The target is a YCII-related domain-containing protein from Pseudomonadota.

Target sequence: MRWVAIFEPMPQMHAIREQFEPAHLAYLRANQKEILLAGGLRENESAPFGGGLWVLAEMSKARAVELVEQDPYFIHSKRGYKLLQWGKALQEISVTL

Starting minibinder sequence: MLSEKEIEELKKFAKKKYPDYEVSDPDVYEIKLSDGEEGYLLVFFLRDKGSKSDAYDKMLFVTVRKSNLEIVMEHTAKLSPGYKPR

The two are predicted to dock like this:
């Protein structure tokens, strides 16, 4: 069962990114077998990236929570998030981003 | 920049706190601390000494103040299985 993590927008994320982006990227890179896609979300090209979206590999909910809550961005912000199960609509299609 | 001696002292701190683990050399980044002062972020990888695999088990993040090398924060994260050292 794959998961999606959707991180709530937080205005302070700019400051947190300035401080901890190297740690966050190192964390994502080291866990890329489980954190399959990760990125920031913004309302439009004029807005800052305040939110985020992860697509996780198949895992238990407990591991998905652990991955989210061990992220330097979560440690230093305690930003809200939703964790939802995600179903791939077209099973035969592969995408490289 | 952190000197080789200063990095080794911080590695000794990590070894003392995590005695059951082999501790990698760290990746080191310059960062701005939450109070606006300059700091360093060190990223260590930890491998259980009893493991037969060379894969790492945890990351260790250590944040220090540049002016006095005070450890401001540290935390660990359990890694995805099979992460290999460089």
């Amino acid at each position: 069962m794959r998961w999606v993590a959707i991180f709530e927008p937080m205005p302070q994320m700019h400051a947190i990114r300035e401080q901890f982006e190297p740690a966050h990227l190192a964390y994502l890179r080291a866990n890329q077998k489980e954190i399959l896609l990760a990125g920031g979300l913004r309302e439009n090209e004029s807005a800052p990236f305040g939110g985020g979206l992860w697509v996780l590999a198949e895992m238990s909910k407990a591991r998905a929570v652990e991955l989210v809550e061990q992220d330097p961005y979560f440690i230093h912000s305690k930003r809200g998030y939703k964790l939802l199960q995600w179903g791939k609509a077209l099973q035969e299609i592969s995408v490289t981003l | 920049m952190l000197s080789e001696k200063e990095i080794e002292e911080l590695k000794k701190f990590a070894k003392k706190k995590y005695p059951d683990y082999e501790v990698s050399d760290p990746d080191v980044y310059e960062i701005k601390l939450s109070d606006g002062e300059e700091g360093y972020l060190l990223v260590f990888f930890l491998r259980d000494k009893g493991s037969k695999s060379d894969a790492y088990d945890k990351m260790l993040f250590v944040t220090v103040r540049k002016s006095n090398l005070e450890i401001v924060m540290e935390h660990t994260a359990k890694l995805s299985p099979g992460y290999k050292p460089r």

All structures here are computed, and each effect on binding is a prediction from the modelled interface, not a measurement.

Trial 1 introduces the binder mutations Ile31→Thr and Lys58→Arg and gives a gain in predicted affinity. On strand 2, Ile31 only grazes target Gln19 and Pro22, whereas the threonine hydroxyl forms a hydrogen bond to the Gln19 backbone. On strand 4, Lys58 has no persistent contact, while arginine just reaches target Gln70. Either change could account for the gain. This variant becomes the parent, the best design so far and the one on which further mutations are made.

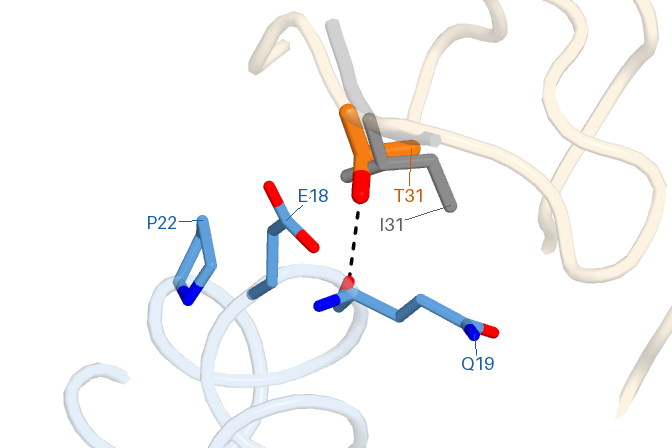
Ile31→Thr is shown with target Glu18, Gln19 and Pro22, with the old side chain in gray, the new one in orange and target residues in blue. Here and below, any dashes link polar atoms that lie close in one sampled model; the description keeps to bonds found in a majority of the models.

In trial 2, the Leu41→Ala, Pro85→Lys variant is predicted to engage the target more strongly than the parent. Leu41, on strand 3, rests against target Pro22 and Ala23, and alanine gives up that packing. Loop position 85 makes no lasting target contact with either side chain. The contacts do not explain the improvement, and both mutations are carried forward.

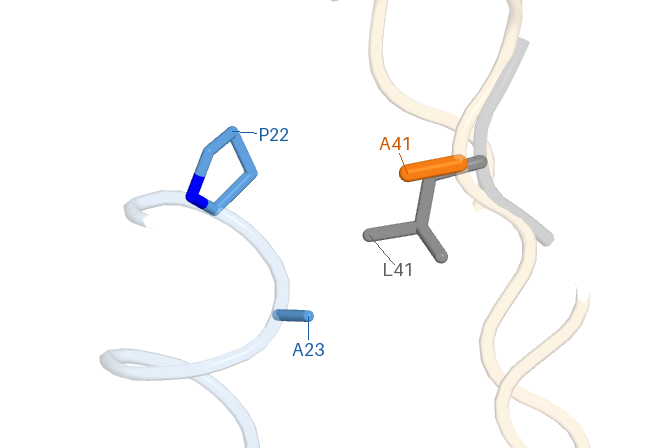
Leu41→Ala is shown with target Pro22 and Ala23.

In trial 3, incorporating Lys12→Glu and Lys78→Asp is expected to reduce affinity sharply. Position 12, in helix 1, stays clear of the target. On strand 5, Lys78 lies against target Glu66 and makes backbone hydrogen bonds to target Arg63 and Gln70. Aspartate keeps these bonds and adds another to Gln70, but brings a negative charge close to Glu66. Repulsion is a plausible cause, although Lys12→Glu may contribute. The parent is retained.

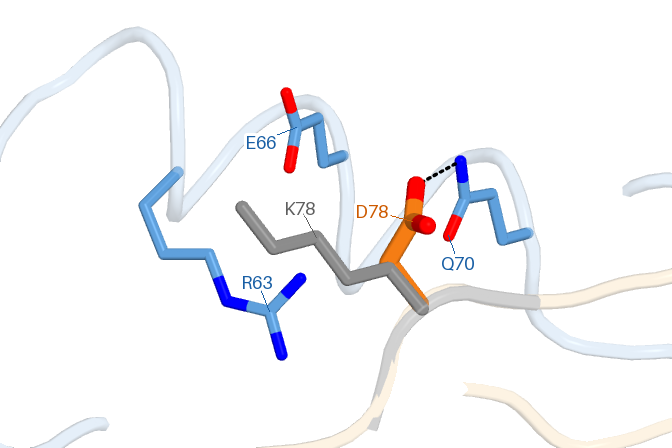
Lys78→Asp is shown with target Arg63, Glu66 and Gln70.

The binder with Met73→Lys, in trial 4, is a predicted hit comparable to the parent. Met73, on strand 5, contacts target Phe20 and His76, and lysine keeps only His76. Binder Val43 also loses its packing with target Ala26, and binder Leu79 its backbone hydrogen bond to target Arg63. The tolerance suggests that the methionine is dispensable, but the mutation is not adopted.

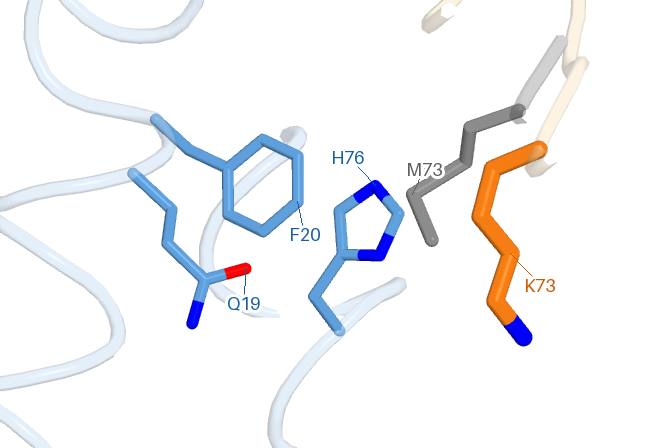
Met73→Lys is shown with target Gln19, Phe20 and His76.

Trial 5 combines Tyr29→Leu with Phe61→Met and gives a large loss of predicted affinity. Leucine at position 29, on strand 2, still meets target Pro22. Phe61, on strand 4, sits against target Ala23, Tyr27 and Pro72; the flexible methionine loses Tyr27, and binder Val43 parts from target Ala26. Loss of packing between aromatic rings may be responsible, though the mutations are not separated. Both are discarded.

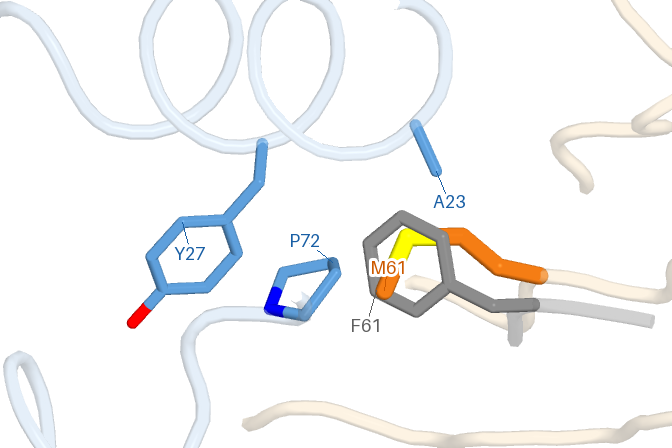
Phe61→Met is shown with target Ala23, Tyr27 and Pro72.

In trial 6, the Tyr83→Arg variant is predicted to engage the target far less strongly than the parent and is dropped. Both side chains at this binder loop position contact target Ala30, so the contacts alone do not account for the result. A broad aromatic ring may cover the alanine methyl group better than a flexible, charged chain.

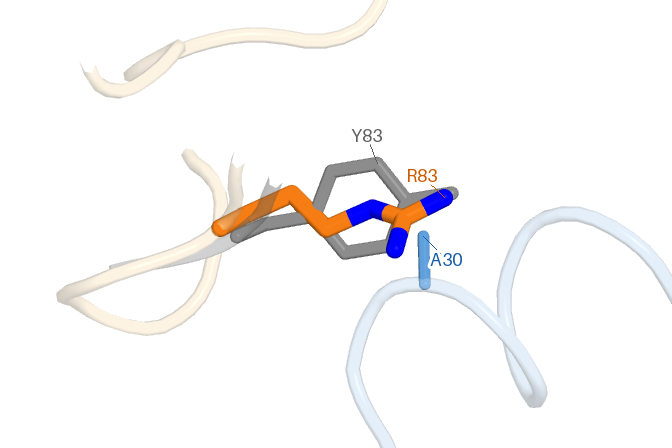
Tyr83→Arg is shown with target Ala30.

In trial 7, incorporating Thr31→Ser and Lys32→Arg is expected to reduce affinity. Serine preserves the hydrogen bond to the backbone of target Gln19 but lacks the methyl branch of threonine, which favors a strand conformation. Next along the strand, Lys32 lightly touches target Glu18 and Gln19, and arginine brushes only Gln19. Either difference could matter, and the parent stands.

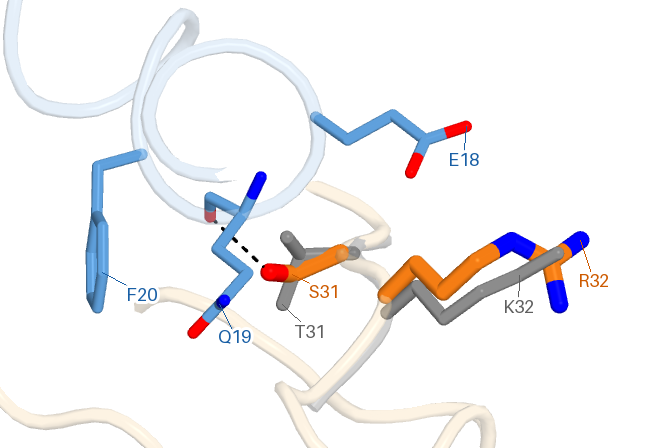
Thr31→Ser and Lys32→Arg are shown with target Glu18, Gln19 and Phe20.

The binder with Phe45→Tyr, in trial 8, is a weaker predicted hit than the parent and is set aside. Phe45, on strand 3, lies against target Ala30, whereas tyrosine makes only marginal contact. The added hydroxyl finds no hydrogen-bonding partner on the target and may shift the ring away from this nonpolar spot.

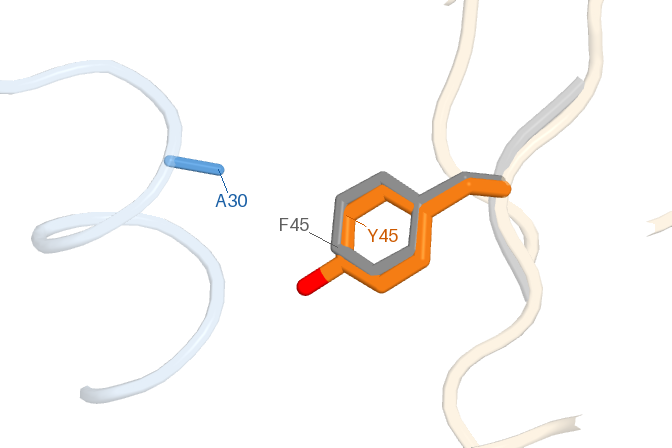
Phe45→Tyr is shown with target Ala30.

Trial 9 pairs Lys78→Asn with Ser80→Tyr and gives a loss of predicted affinity. Asn78 retains the backbone bonds to target Arg63 and Gln70 and forms a hydrogen bond to target Glu66. In the following loop, Ser80 is hydrogen-bonded to target Asn31 and Glu34, and tyrosine trades those bonds for packing against target Lys33 and Glu34. Binder Met59 also loses target Ala26, and binder Leu79 loses target Ala30 and Arg63. The bulky ring may unsettle the loop, but its effect is not isolated. Neither mutation is kept.

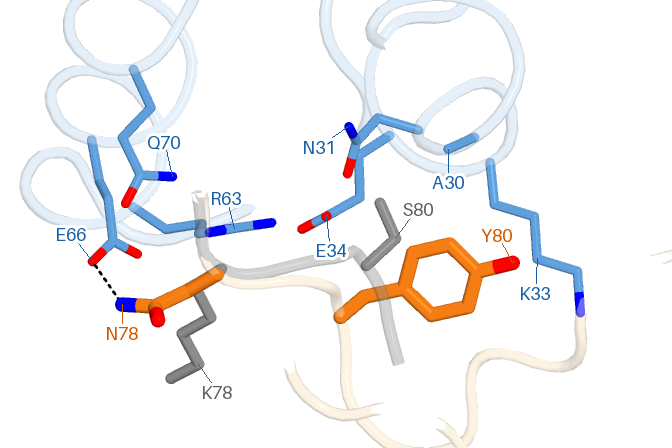
Ser80→Tyr and Lys78→Asn are shown with target Ala30, Asn31, Lys33, Glu34, Arg63, Glu66 and Gln70.

In trial 10, the Phe61→Leu variant is predicted to engage the target far less strongly than the parent. Leucine keeps target Ala23 and picks up Phe20, but no longer reaches Tyr27 or Pro72. Binder Met59, His75 and Lys78 also lose their packing with target Ala30, Pro72 and Glu66, respectively. Hydrophobicity alone appears insufficient here, and the flat phenyl ring probably helps seat the surrounding sheet. Phe61 stays.

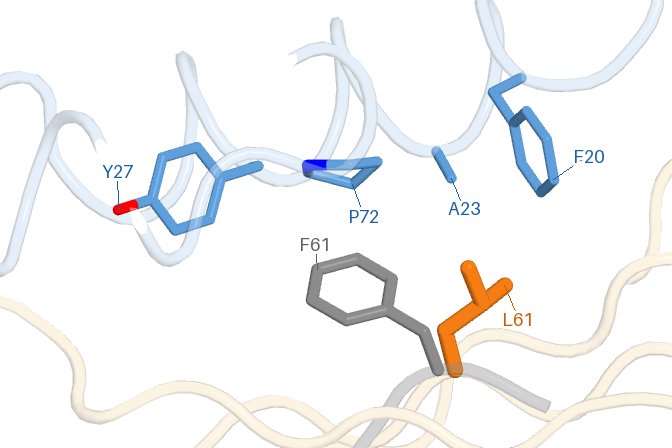
Phe61→Leu is shown with target Phe20, Ala23, Tyr27 and Pro72.

In trial 11, incorporating Phe45→Leu and Tyr83→Met is expected to reduce affinity greatly. Both original rings contact target Ala30. Methionine maintains that contact but leucine does not, and binder Ser34 loses its backbone hydrogen bond to target Gln19. The result fits a preference for aromatic cover around Ala30, without showing which ring matters more. The parent is unchanged.

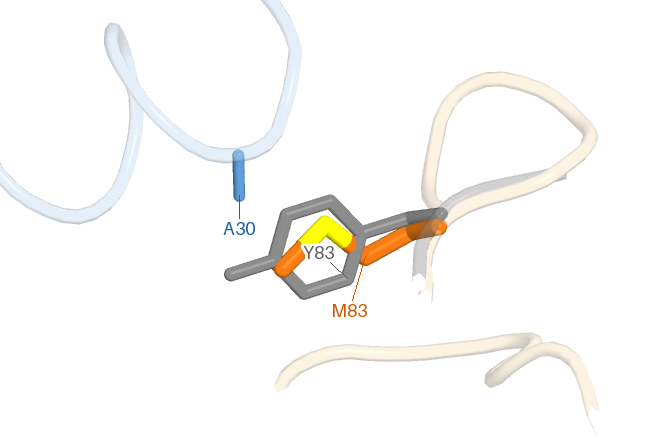
Tyr83→Met is shown with target Ala30.

The binder with Arg58→Ser, in trial 12, is a weaker predicted hit than the parent. Arginine makes glancing contact with target Gln70, which the short serine cannot sustain. So light a contact is an incomplete explanation, and the positive charge or support of strand 4 may also count. Arg58 is retained.

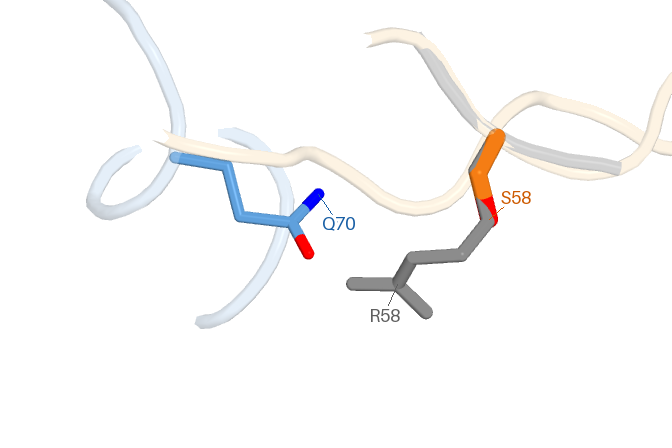
Arg58→Ser is shown with target Gln70.

Trial 13 combines Phe61→Tyr with Met73→Trp and gives a large loss of predicted affinity. Like leucine, Tyr61 contacts target Phe20 and Ala23 while losing Tyr27 and Pro72. Trp73 exchanges target Phe20 for Ile75 and adds a hydrogen bond to its contact with His76. Binder Phe45 and Met59 both leave target Ala30, and binder His75 leaves target Pro72. Added bulk at either position may displace the sheet, and both mutations are dropped.

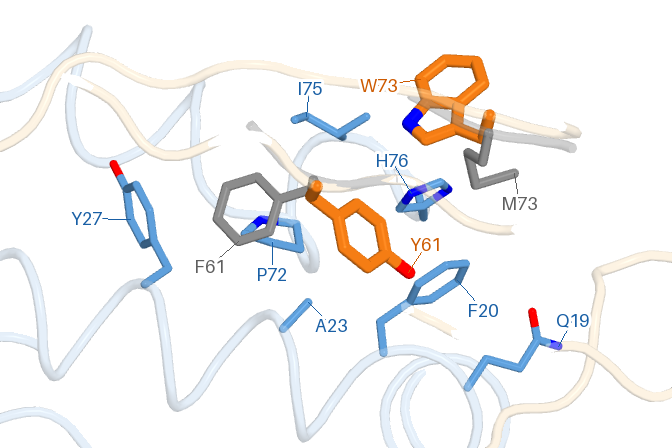
Phe61→Tyr and Met73→Trp are shown with target Gln19, Phe20, Ala23, Tyr27, Pro72, Ile75 and His76.

In trial 14, the Thr31→Val variant is predicted to engage the target more strongly than the parent. Valine has nearly the shape of threonine, with a methyl group in place of the hydroxyl. It gives up the hydrogen bond to target Gln19 and instead nestles against Gln19 and Pro22, while binder Lys32 gains a backbone-to-backbone hydrogen bond with target Glu18. A compact nonpolar branch may let strand 2 settle closer to the target. This variant becomes the parent.

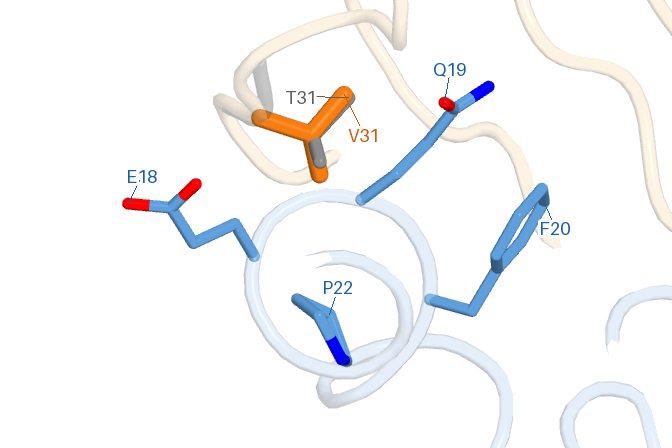
Thr31→Val is shown with target Glu18, Gln19, Phe20 and Pro22.

In trial 15, incorporating Val43→Ala is expected to reduce affinity sharply, and the mutation is not kept. Val43, on strand 3, contacts target Ala26. Alanine falls short of it, and binder Leu79 also loses target Ala30. Because the Ala26 contact disappears without a penalty in trial 4, the valine may matter as much for filling space and bracing the sheet as for that contact itself.

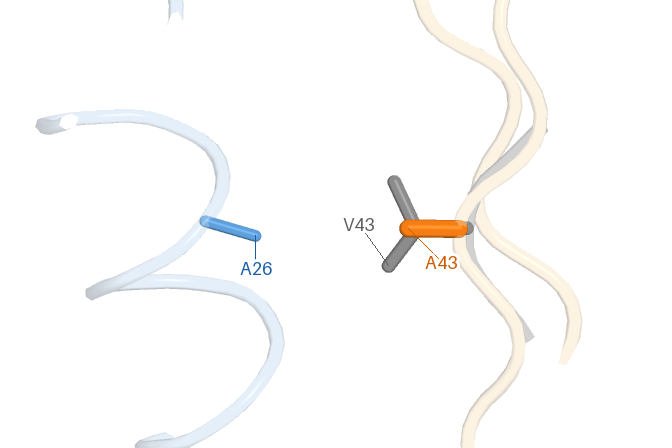
Val43→Ala is shown with target Ala26.

The binder with Val31→Tyr, in trial 16, is a much weaker predicted hit than the parent. Tyrosine still contacts target Gln19 and Pro22. However, binder Lys32 loses its backbone bond and packing with target Glu18, and binder Ser34 loses its backbone bond to Gln19. The large ring probably holds this edge of the binder away from the target. Val31 remains.

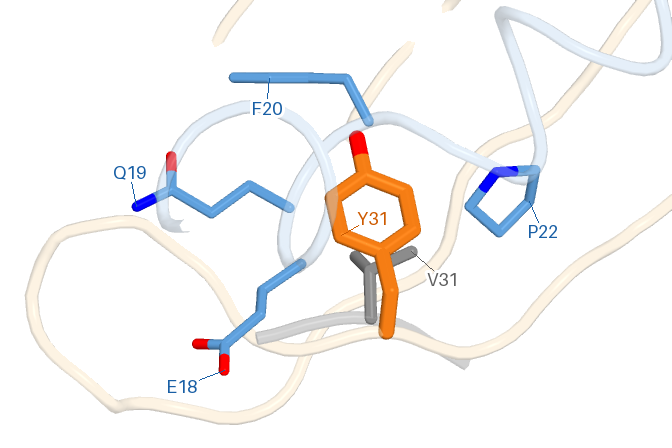
Val31→Tyr is shown with target Glu18, Gln19, Phe20 and Pro22.

Trial 17 introduces Met73→Ala and gives a gain in predicted affinity. Methionine rests against target Phe20 and His76, whereas alanine only skims them, and binder Lys32 loses its packing with target Glu18. The contacts do not explain the gain. Removing a long, flexible side chain may ease the fit, a reading consistent with the lysine and tryptophan variants. Ala73 is carried into the new parent.

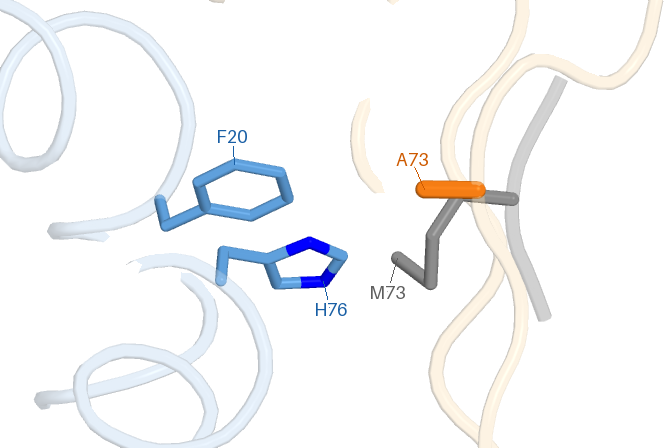
Met73→Ala is shown with target Phe20 and His76.

In trial 18, the Phe45→Met, Leu79→Tyr variant is predicted to engage the target far less strongly than the parent. Met45 loses target Ala30, while tyrosine at loop position 79 keeps it. Binder Lys78 gains a salt bridge with target Glu66 but loses its backbone bond to target Arg63. Binder Lys32 gains packing with target Glu18 and a backbone bond with Gln19. Loss of the Phe45 ring is a plausible cause, as is crowding by Tyr79. Neither mutation is adopted.

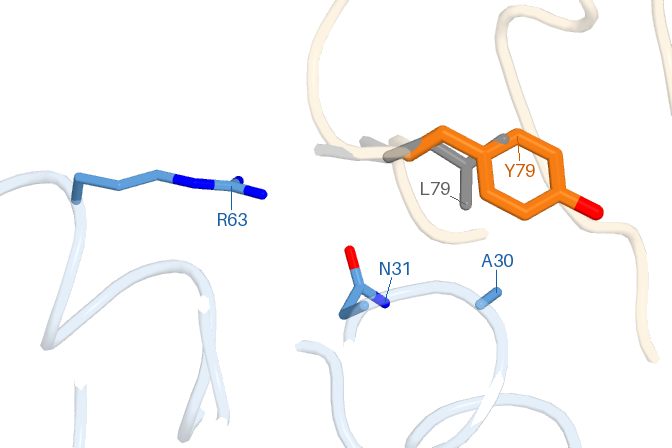
Leu79→Tyr is shown with target Ala30, Asn31 and Arg63.

In trial 19, incorporating Leu33→Met and Lys78→Arg is expected to leave affinity about the same. On strand 2, methionine contacts target Gln19 as leucine does, and binder Lys32 gains a backbone bond with Gln19. Arg78 keeps the backbone bonds to target Arg63 and Gln70 and forms a salt bridge with target Glu66, but also lies against the like-charged Arg63. Attraction and repulsion may offset each other. The parent is retained.

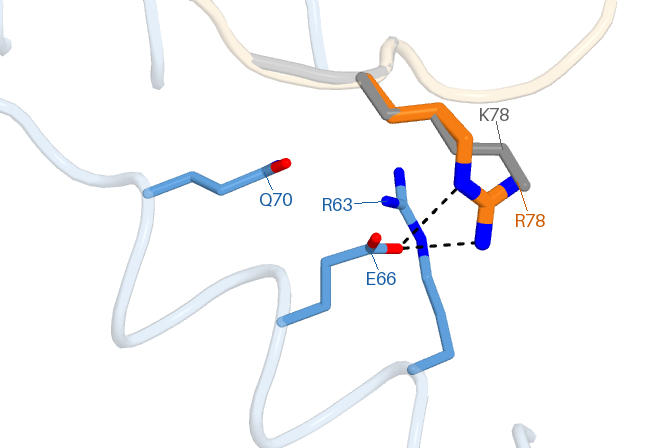
Lys78→Arg is shown with target Arg63, Glu66 and Gln70.

The best design overall is the variant from trial 17, which differs from the start by Ile31→Val, Leu41→Ala, Lys58→Arg, Met73→Ala and Pro85→Lys. It is predicted to bind far better than the starting design, and its interface is modelled with confidence.

Final sequence: MLSEKEIEELKKFAKKKYPDYEVSDPDVYEVKLSDGEEGYALVFFLRDKGSKSDAYDRMLFVTVRKSNLEIVAEHTAKLSPGYKKR

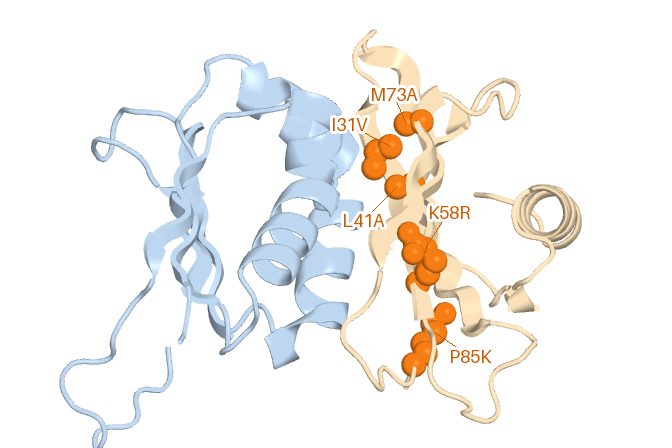
The whole final complex is shown with the target in pale blue, the binder in pale orange and the side chains that differ from the start as orange spheres.

Against this target, the predictions favor a binder sheet that lays closely fitted nonpolar side chains over a mostly helical surface. Binder Phe61 spans target Ala23, Tyr27 and Pro72, flanked by binder Met59, His75 and Ala77. Binder Val43 covers target Ala26, and binder Phe45, Leu79 and Tyr83 surround target Ala30. Phenylalanine is preferred at positions 45 and 61 and tyrosine at 83, as every variant replacing one of them fares worse.

At one edge, the predictions favor a small, branched, nonpolar residue at binder position 31 against target Gln19 and Pro22, leaving the backbone of binder Lys32 and Ser34 free to bond with target Glu18 and Gln19. At the other, they favor lysine or arginine at position 78 near target Glu66, and a small polar serine at 80 for target Asn31 and Glu34. Arginine is preferred to serine at binder position 58, and alanine suits 73 and is accommodated at 41. The changes to avoid are a bulky ring at 31, truncation of Val43, loss of the aromatic rings at 45, 61 and 83, and probably a negative charge beside target Glu66.